Mutating a nanobody against a P-II family nitrogen regulator

The target, a P-II family nitrogen regulator: MKLIIAIIRPEKLPDVKKALLDADVFRMTASNCIGSGEQKGYLEEYRGVIHEVRLLKKVRLEMAVNDSFVKTTVDAIIQGARTGSIGDGKIFILPLEEAIRIRTGERGVNAIGGASKEASKIQKKKPVEDRSMPGG

The starting nanobody, numbered sequentially along its chain: QVQLAESGGGLVQPGGSLRLSCSASGGDFIAYSMGWYRQAPGKQRELVASILGYKSRLTNYADSVKGRFTISRDNVEKRVYLEMNNLKPEDTAVYYCNALKDGVDYWGQGTQVTVSS

Folding the sequences together gives this model.
Amino acid sequence: MKLIIAIIRPEKLPDVKKALLDADVFRMTASNCIGSGEQKGYLEEYRGVIHEVRLLKKVRLEMAVNDSFVKTTVDAIIQGARTGSIGDGKIFILPLEEAIRIRTGERGVNAIGGASKEASKIQKKKPVEDRSMPGG
Amino acid sequence: QVQLAESGGGLVQPGGSLRLSCSASGGDFIAYSMGWYRQAPGKQRELVASILGYKSRLTNYADSVKGRFTISRDNVEKRVYLEMNNLKPEDTAVYYCNALKDGVDYWGQGTQVTVSS
């Protein structure tokens, strides 16, 4: 299990969501944030003095995924978020020691299910897409 | 790994049309997300259009080209295309074919597009 954190341009959120949904990664949490990086920020004027604002608006996406979905998730984020310019953001991939579904107490892979399905799943699974993935 | 070769660039008048083509060899073409990027002199390389991998035809466009440019792929011939209509001087750049898999980018050599009177 991995926790994927993406810091992206706010205007790219629709494109990233579209790419993630196409890759069957539809459980995500988004939050507005401000951050600094190589992008300098913008100039603003106050009482006739120009100064640089160092922090810029960003969106933070969080996705817990099973290991078989990590590469697909990364590709989808890059495809949706990339402009080629400074300030496109970063993707962080962290090991996820444990996940617990609050409603049921389910742990690990089962706690983050619904977005991750194995190729050999029994046909009784319902319209949530059955995605085949190469085994890890 | 995958090797990419672009063609179809050239000189065109404003309002004109061009079709870029990219051939891919090596690797499993249908596993790659494909795209077109461009770089004008003194500018950073920017995404123009992308088309996601095997089971998806989901496309993404830069705002500056929406409604004018169309990306498509032919998985049998292992080619990706960019139809460029209503070209503007601002579209002048070197255009690069891109393939993305497992967070790794592969690039073609580029083809020049010049939009000028």
């Amino acid at each position: 299990m991995k926790l994927i954190i993406a810091i992206i341009r706010p205007e790219k959120l629709p494109d990233v969501k579209k790419a993630l949904l196409d890759a069957d990664v539809f459980r995500m949490t988004a939050s507005n944030c401000i951050g600094s990086g190589e992008q300098k920020g913008y100039l603003e004027e106050y009482r006739g003095v120009i100064h640089e604002v160092r922090l810029l608006k960003k969106v933070r996406l969080e996705m817990a995924v099973n290991d078989s979905f990590v590469k697909t998730t990364v590709d989808a984020i890059i495809q949706g978020a990339r402009t080629g310019s400074i300030g496109d953001g970063k993707i962080f991939i962290l090991p996820l020691e444990e996940a617990i579904r609050i409603r049921t107490g389910e742990r690990g892979v089962n706690a983050i299910g619904g977005a991750s399905k194995e190729a050999s799943k029994i046909q009784k699974k319902k319209p949530v897409e059955d995605r085949s993935m190469p085994g890890g | 790994q995958v090797q990419l070769a672009e063609s179809g660039g050239g000189l065109v008048q404003p309002g004109g049309s061009l079709r870029l083509s990219c051939s891919a060899s090596g690797g499993d073409f249908i596993a790659y997300s494909m795209g077109w990027y461009r770089q004008a002199p003194g500018k950073q390389r920017e995404l123009v259009a992308s088309i996601l991998g095997y089971k998806s035809r989901l496309t993404n466009y830069a705002d500056s080209v929406k409604g004018r440019f169309t990306i498509s792929r032919d998985n049998v011939e292992k080619r990706v295309y960019l139809e460029m209509n209503n070209l503007k001087p601002e579209d002048t750049a070197v255009y690069y074919c891109n393939a993305l898999k497992d967070g790794v980018d592969y690039w073609g050599q580029g083809t020049q597009v010049t939009v000028s009177s």

All structures and binding outcomes here are computational predictions, and none has been measured.

1. Problem: Would you expect glycine in place of Ser56, in CDR2, to loosen the binder's hold on the target? Solution: No, the predicted hold is about the same. Ser56 hydrogen-bonds to target Asp22, while glycine makes no lasting contact. Binder Tyr54 gains contact with target Ala23, which may compensate. The starting design remains the running best.

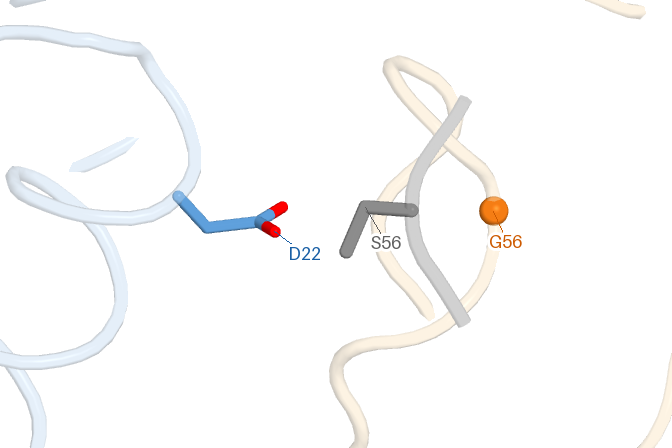
Glycine in place of Ser56 with target Asp22; close-ups show the old side chain gray, the new one orange and target residues blue. Each close-up shows one of several predicted models, with close polar atoms joined by dashes; the text goes by what most predictions agree on, which may be fewer bonds.

2. Problem: Can you tell whether arginine in place of Asp105, in CDR3, damages the interface? Solution: Yes, predicted binding suffers. Asp105 forms a salt bridge with target Arg82, so reversing its charge probably turns attraction into repulsion. The mutant cannot be placed reliably on the target and is dropped.

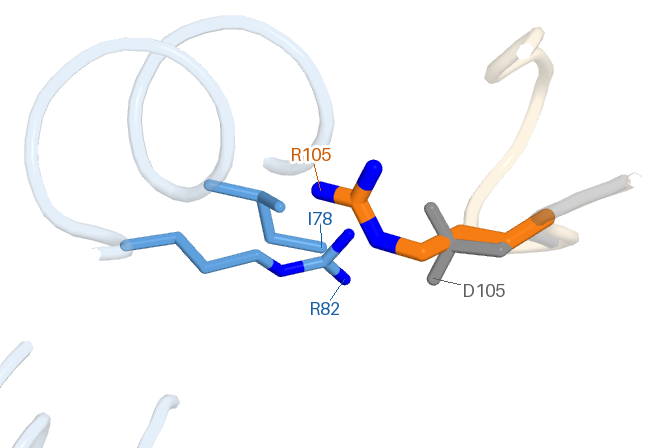
Arginine in place of Asp105, overlaid on the earlier pose, with target Ile78 and Arg82.

3. Problem: Does tyrosine in place of Asn98, in CDR3, make this a better binder? Solution: No, it is predicted to be a worse one, and is discarded. Asn98 only grazes target Arg82. A bulky ring might crowd that spot, but the mutant's position is too uncertain to confirm this.

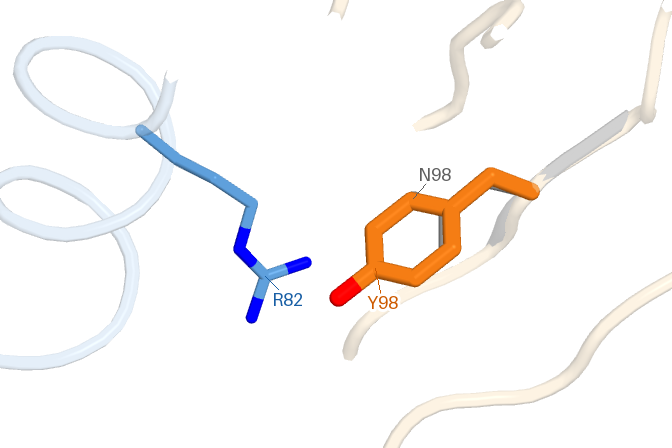
Tyrosine in place of Asn98, overlaid on the earlier pose, with target Arg82.

4. Problem: With leucine in place of Asp102, in CDR3, does the mutant lose or gain affinity relative to the running best? Solution: It loses predicted affinity and is set aside. Asp102 forms a salt bridge with target Lys71 and a backbone hydrogen bond to target Asp75, whose like charge lies close. Leucine removes both attraction and repulsion, so the attraction seems to matter more, though the mutant's placement is unreliable.

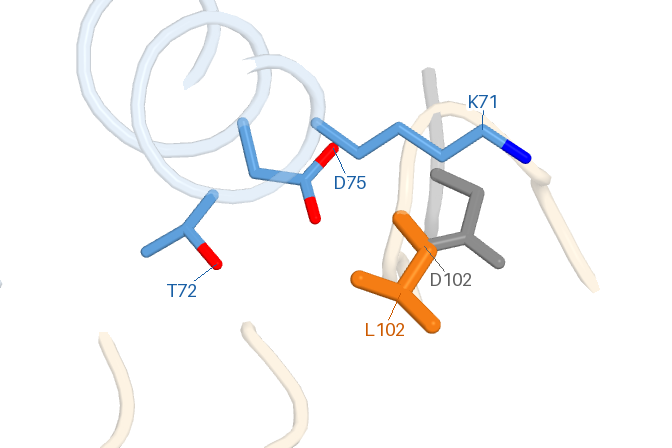
Leucine in place of Asp102, with target Lys71, Thr72 and Asp75.

5. Problem: Would you expect valine in place of Ile51, in CDR2, to loosen the binder's hold? Solution: No, the computed hold is roughly unchanged. Ile51 scarcely reaches target Gln79, so shortening it plausibly costs little, although the mutant's binding geometry is uncertain. Ile51 stays.

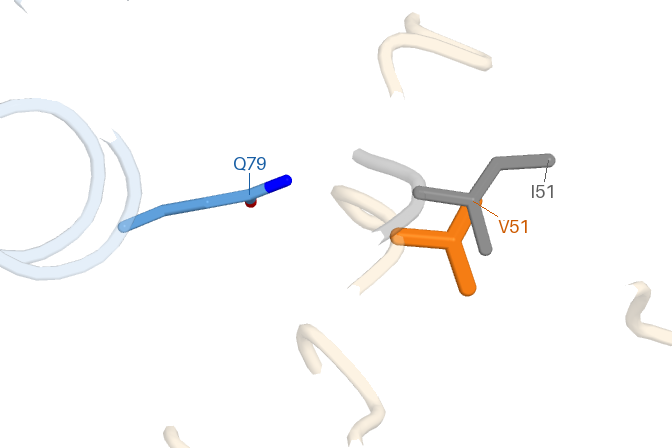
Valine in place of Ile51, with target Gln79.

6. Problem: Can you tell whether histidine in place of Asp102 damages the interface? Solution: Yes, binding is expected to suffer, so Asp102 stays. The mutant has no dependable placement. Histidine can hydrogen-bond but, like leucine, offers target Lys71 no negative charge, suggesting that polarity alone is not enough.

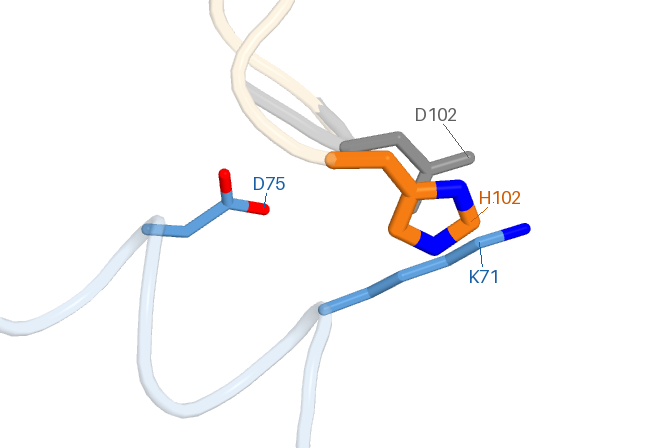
Histidine in place of Asp102, with target Lys71 and Asp75.

7. Problem: Does arginine in place of Leu100, in CDR3, make this a better binder? Solution: No, the prediction is a worse one. Leu100 rests against target Asp75 and Ile78. Arginine might pair with the aspartate, but a long, charged side chain probably suits the nonpolar isoleucine poorly. The mutant's fit is unresolved, and it is dropped.

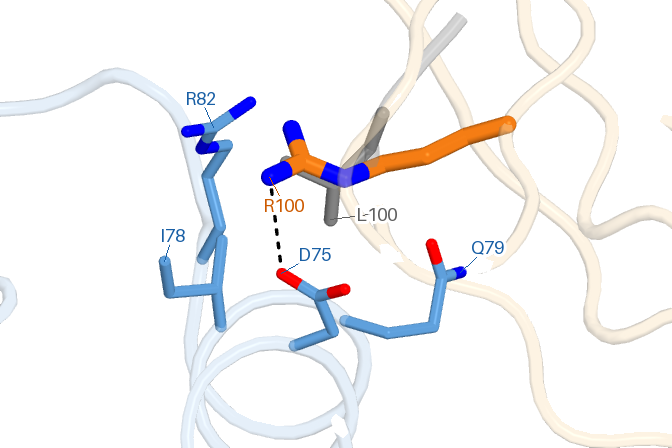
Arginine in place of Leu100, with target Asp75, Ile78, Gln79 and Arg82.

8. Problem: With arginine in place of Ser56, does the mutant lose or gain affinity relative to the running best? Solution: Neither, according to the prediction. Arginine gives up the serine's hydrogen bond to target Asp22 and finds no stable partner, while binder Lys55 moves against Asp22. Since glycine is also tolerated, this side chain appears to contribute little. Ser56 stays.

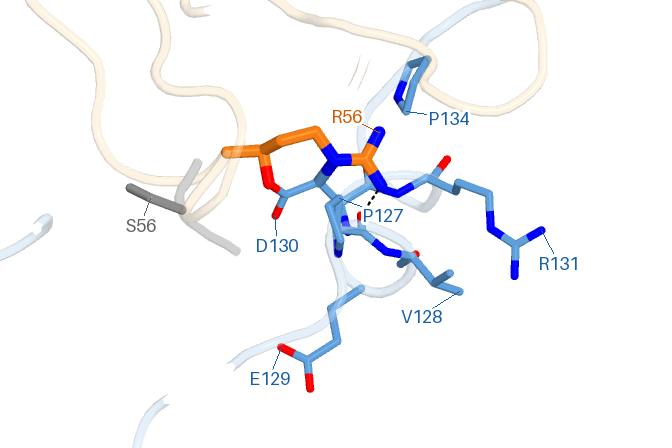
Arginine in place of Ser56, with the earlier binder overlaid on the new pose, alongside target Pro127 through Arg131 and Pro134.

9. Problem: Would you expect tyrosine in place of Leu100 to loosen the binder's hold? Solution: Yes, the modelled hold loosens, and Leu100 stays. The new contacts cannot be trusted, but tyrosine and arginine are both larger and more polar than leucine. The surface at target Ile78 may therefore prefer a compact, nonpolar partner.

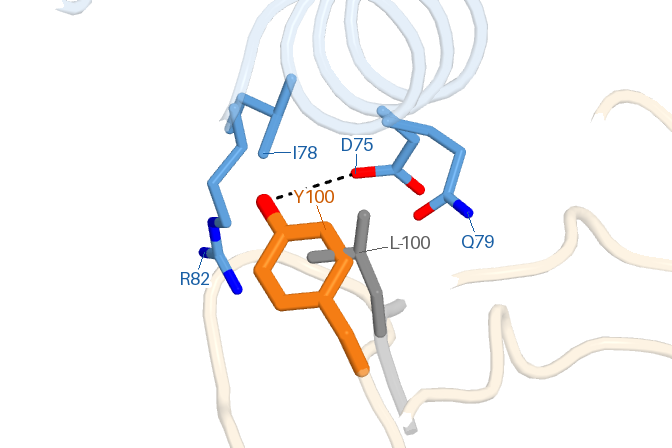
Tyrosine in place of Leu100, with target Asp75, Ile78, Gln79 and Arg82.

10. Problem: Can you tell whether glutamine in place of Ser50, in CDR2, damages the interface? Solution: Yes, computed binding suffers. Ser50 sits against target Gln79 and hydrogen-bonds to it. Glutamine can also form hydrogen bonds but may be too long for the gap. The mutant settles into no reliable arrangement and is discarded.

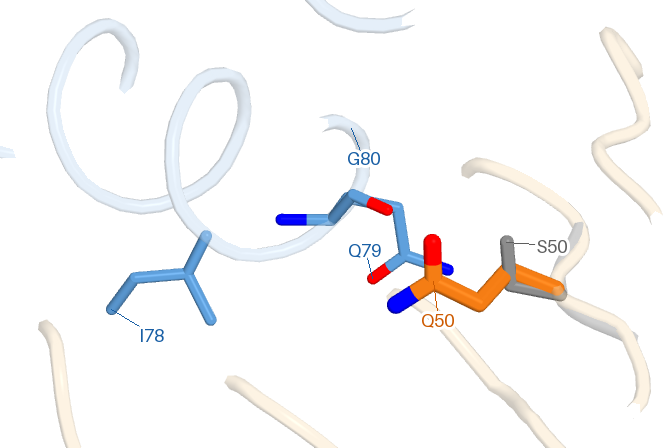
Glutamine in place of Ser50, overlaid on the earlier pose, with target Ile78, Gln79 and Gly80.

11. Problem: Does phenylalanine in place of Leu52, in CDR2, make this a better binder? Solution: Yes, it is predicted to be a far better one. Leu52 contacts target Ala19 and Gln79; phenylalanine keeps these and also reaches Asp22 and Ala76. The broad ring probably fills the space that the small alanines leave between these helical stretches. Binder Tyr54 also meets target Thr72, and binder Ser56 gains a backbone hydrogen bond to Asp22, though binder Ser50 and Leu100 lose some packing. This mutant becomes the running best.

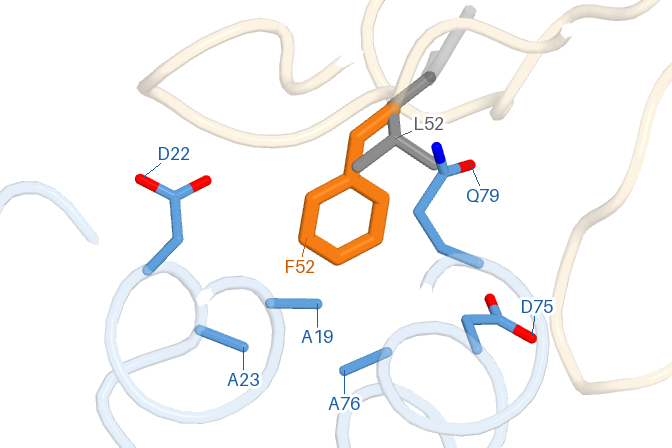
Phenylalanine in place of Leu52, with target Ala19, Asp22, Ala23, Asp75, Ala76 and Gln79.

12. Problem: With proline in place of Arg57, in CDR2, does the mutant lose or gain affinity relative to the running best? Solution: It loses modelled affinity and is dropped. Arg57 only brushes target Asp22, and proline makes no consistent contact. However, binder Phe52 loses target Asp22 and Ala76, and binder Ser56 loses a hydrogen bond to Asp22, although binder Tyr54 gains one through the backbone. Proline's rigid ring probably reshapes the loop and displaces Phe52.

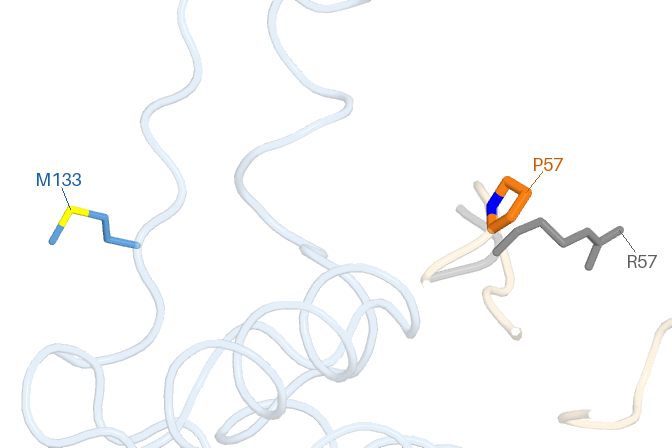
Proline in place of Arg57, with target Met133.

13. Problem: Would you expect glycine in place of Tyr54, in CDR2, to loosen the binder's hold? Solution: No, the predicted hold stays about level. Tyr54 lies against target Ala23 and Thr72, whereas glycine merely skims target Asp22. Binder Lys55 gains contact with Asp22, perhaps offsetting the missing ring. The mutation is not kept.

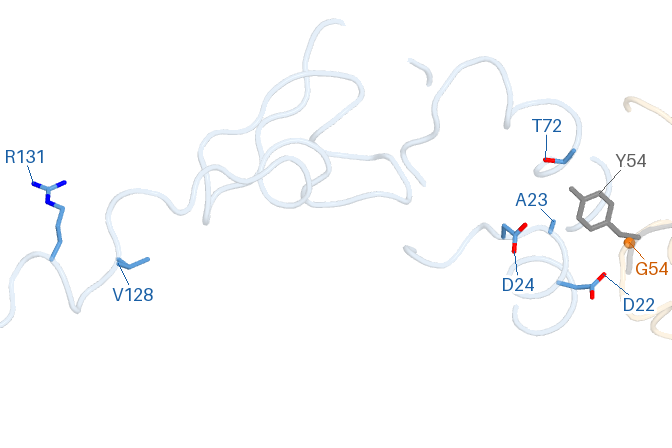
Glycine in place of Tyr54, with target Asp22, Ala23, Asp24, Thr72, Val128 and Arg131.

14. Problem: Can you tell whether alanine in place of Leu58, in CDR2, damages the interface? Solution: No, predicted binding benefits. Alanine keeps leucine's contacts with target Lys18 and Ala19 and its backbone hydrogen bond to Gln79, while trading packing against Asp22 for a backbone hydrogen bond. The smaller side chain may let the loop settle closer. Binder Phe52 shifts from target Ala19 to Ala23, binder Ser33 meets Gln79, and binder Lys55 meets Asp22 as Ser56 loses its hydrogen bonds there. This mutant, carrying Phe52 and Ala58, becomes the running best.

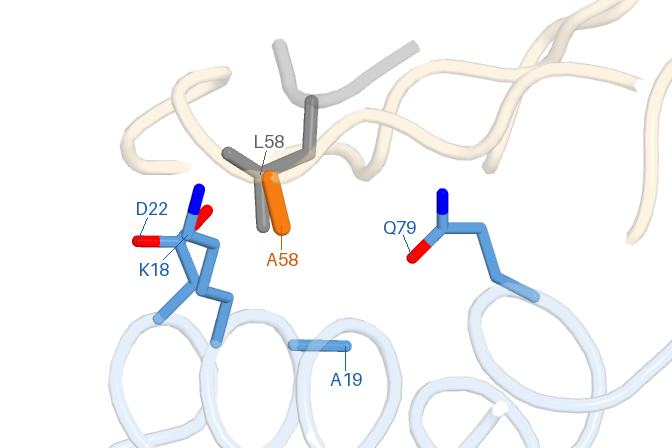
Alanine in place of Leu58, with target Lys18, Ala19, Asp22 and Gln79.

15. Problem: With Ala58 now present, does glycine in place of Tyr54 make this a better binder? Solution: No, it is computed to be a worse one, so Tyr54 stays. Here the tyrosine only grazes target Thr72, and glycine only grazes target Asp22. Binder Lys55 now loses contact with Asp22, while binder Ser56 regains hydrogen bonds to it. These contacts do not clearly explain the loss, but the mutation's effect appears to depend on the surrounding loop.

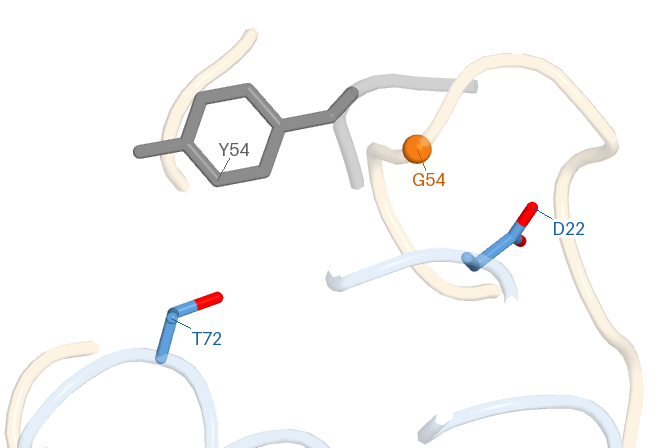
Glycine in place of Tyr54 in the Ala58 design, with target Asp22 and Thr72.

The overall best design has phenylalanine in place of Leu52 and alanine in place of Leu58. It is predicted to bind far better than the starting nanobody, with a confidently modelled interface.

Its sequence: QVQLAESGGGLVQPGGSLRLSCSASGGDFIAYSMGWYRQAPGKQRELVASIFGYKSRATNYADSVKGRFTISRDNVEKRVYLEMNNLKPEDTAVYYCNALKDGVDYWGQGTQVTVSS

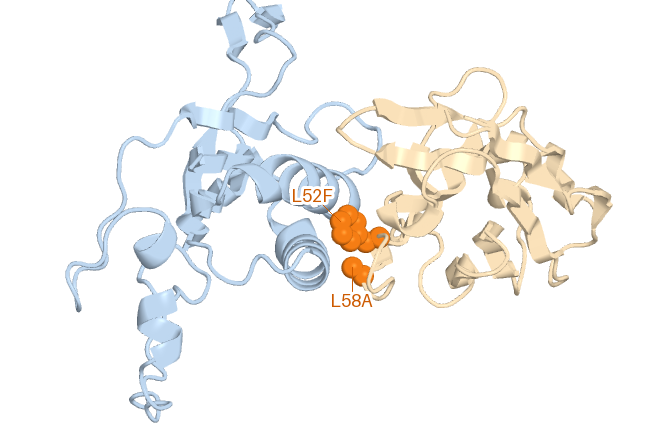
The final complex, with the target pale blue, the binder pale orange and the mutated side chains as orange spheres.

The predictions favor an aromatic ring at binder position 52, lying among target Asp22, Ala23, Asp75, Ala76 and Gln79, and a small side chain at 58 beside target Lys18 and Ala19. They also favor a short hydrogen-bonding residue at 50 for target Gln79, a compact nonpolar one at 100 for Ile78, and acidic residues at 102 near Lys71 and at 105 opposite Arg82. The framework adds hydrogen bonds from binder Tyr37, Leu47 and Asn60 around target Arg82 and Thr83, though these positions go untested. Binder position 56 looks tolerant in the starting design. The predictions disfavor larger side chains at 50, 98 and 100, loss of the negative charge at 102 or 105, proline at 57, and glycine at 54 once Ala58 is present.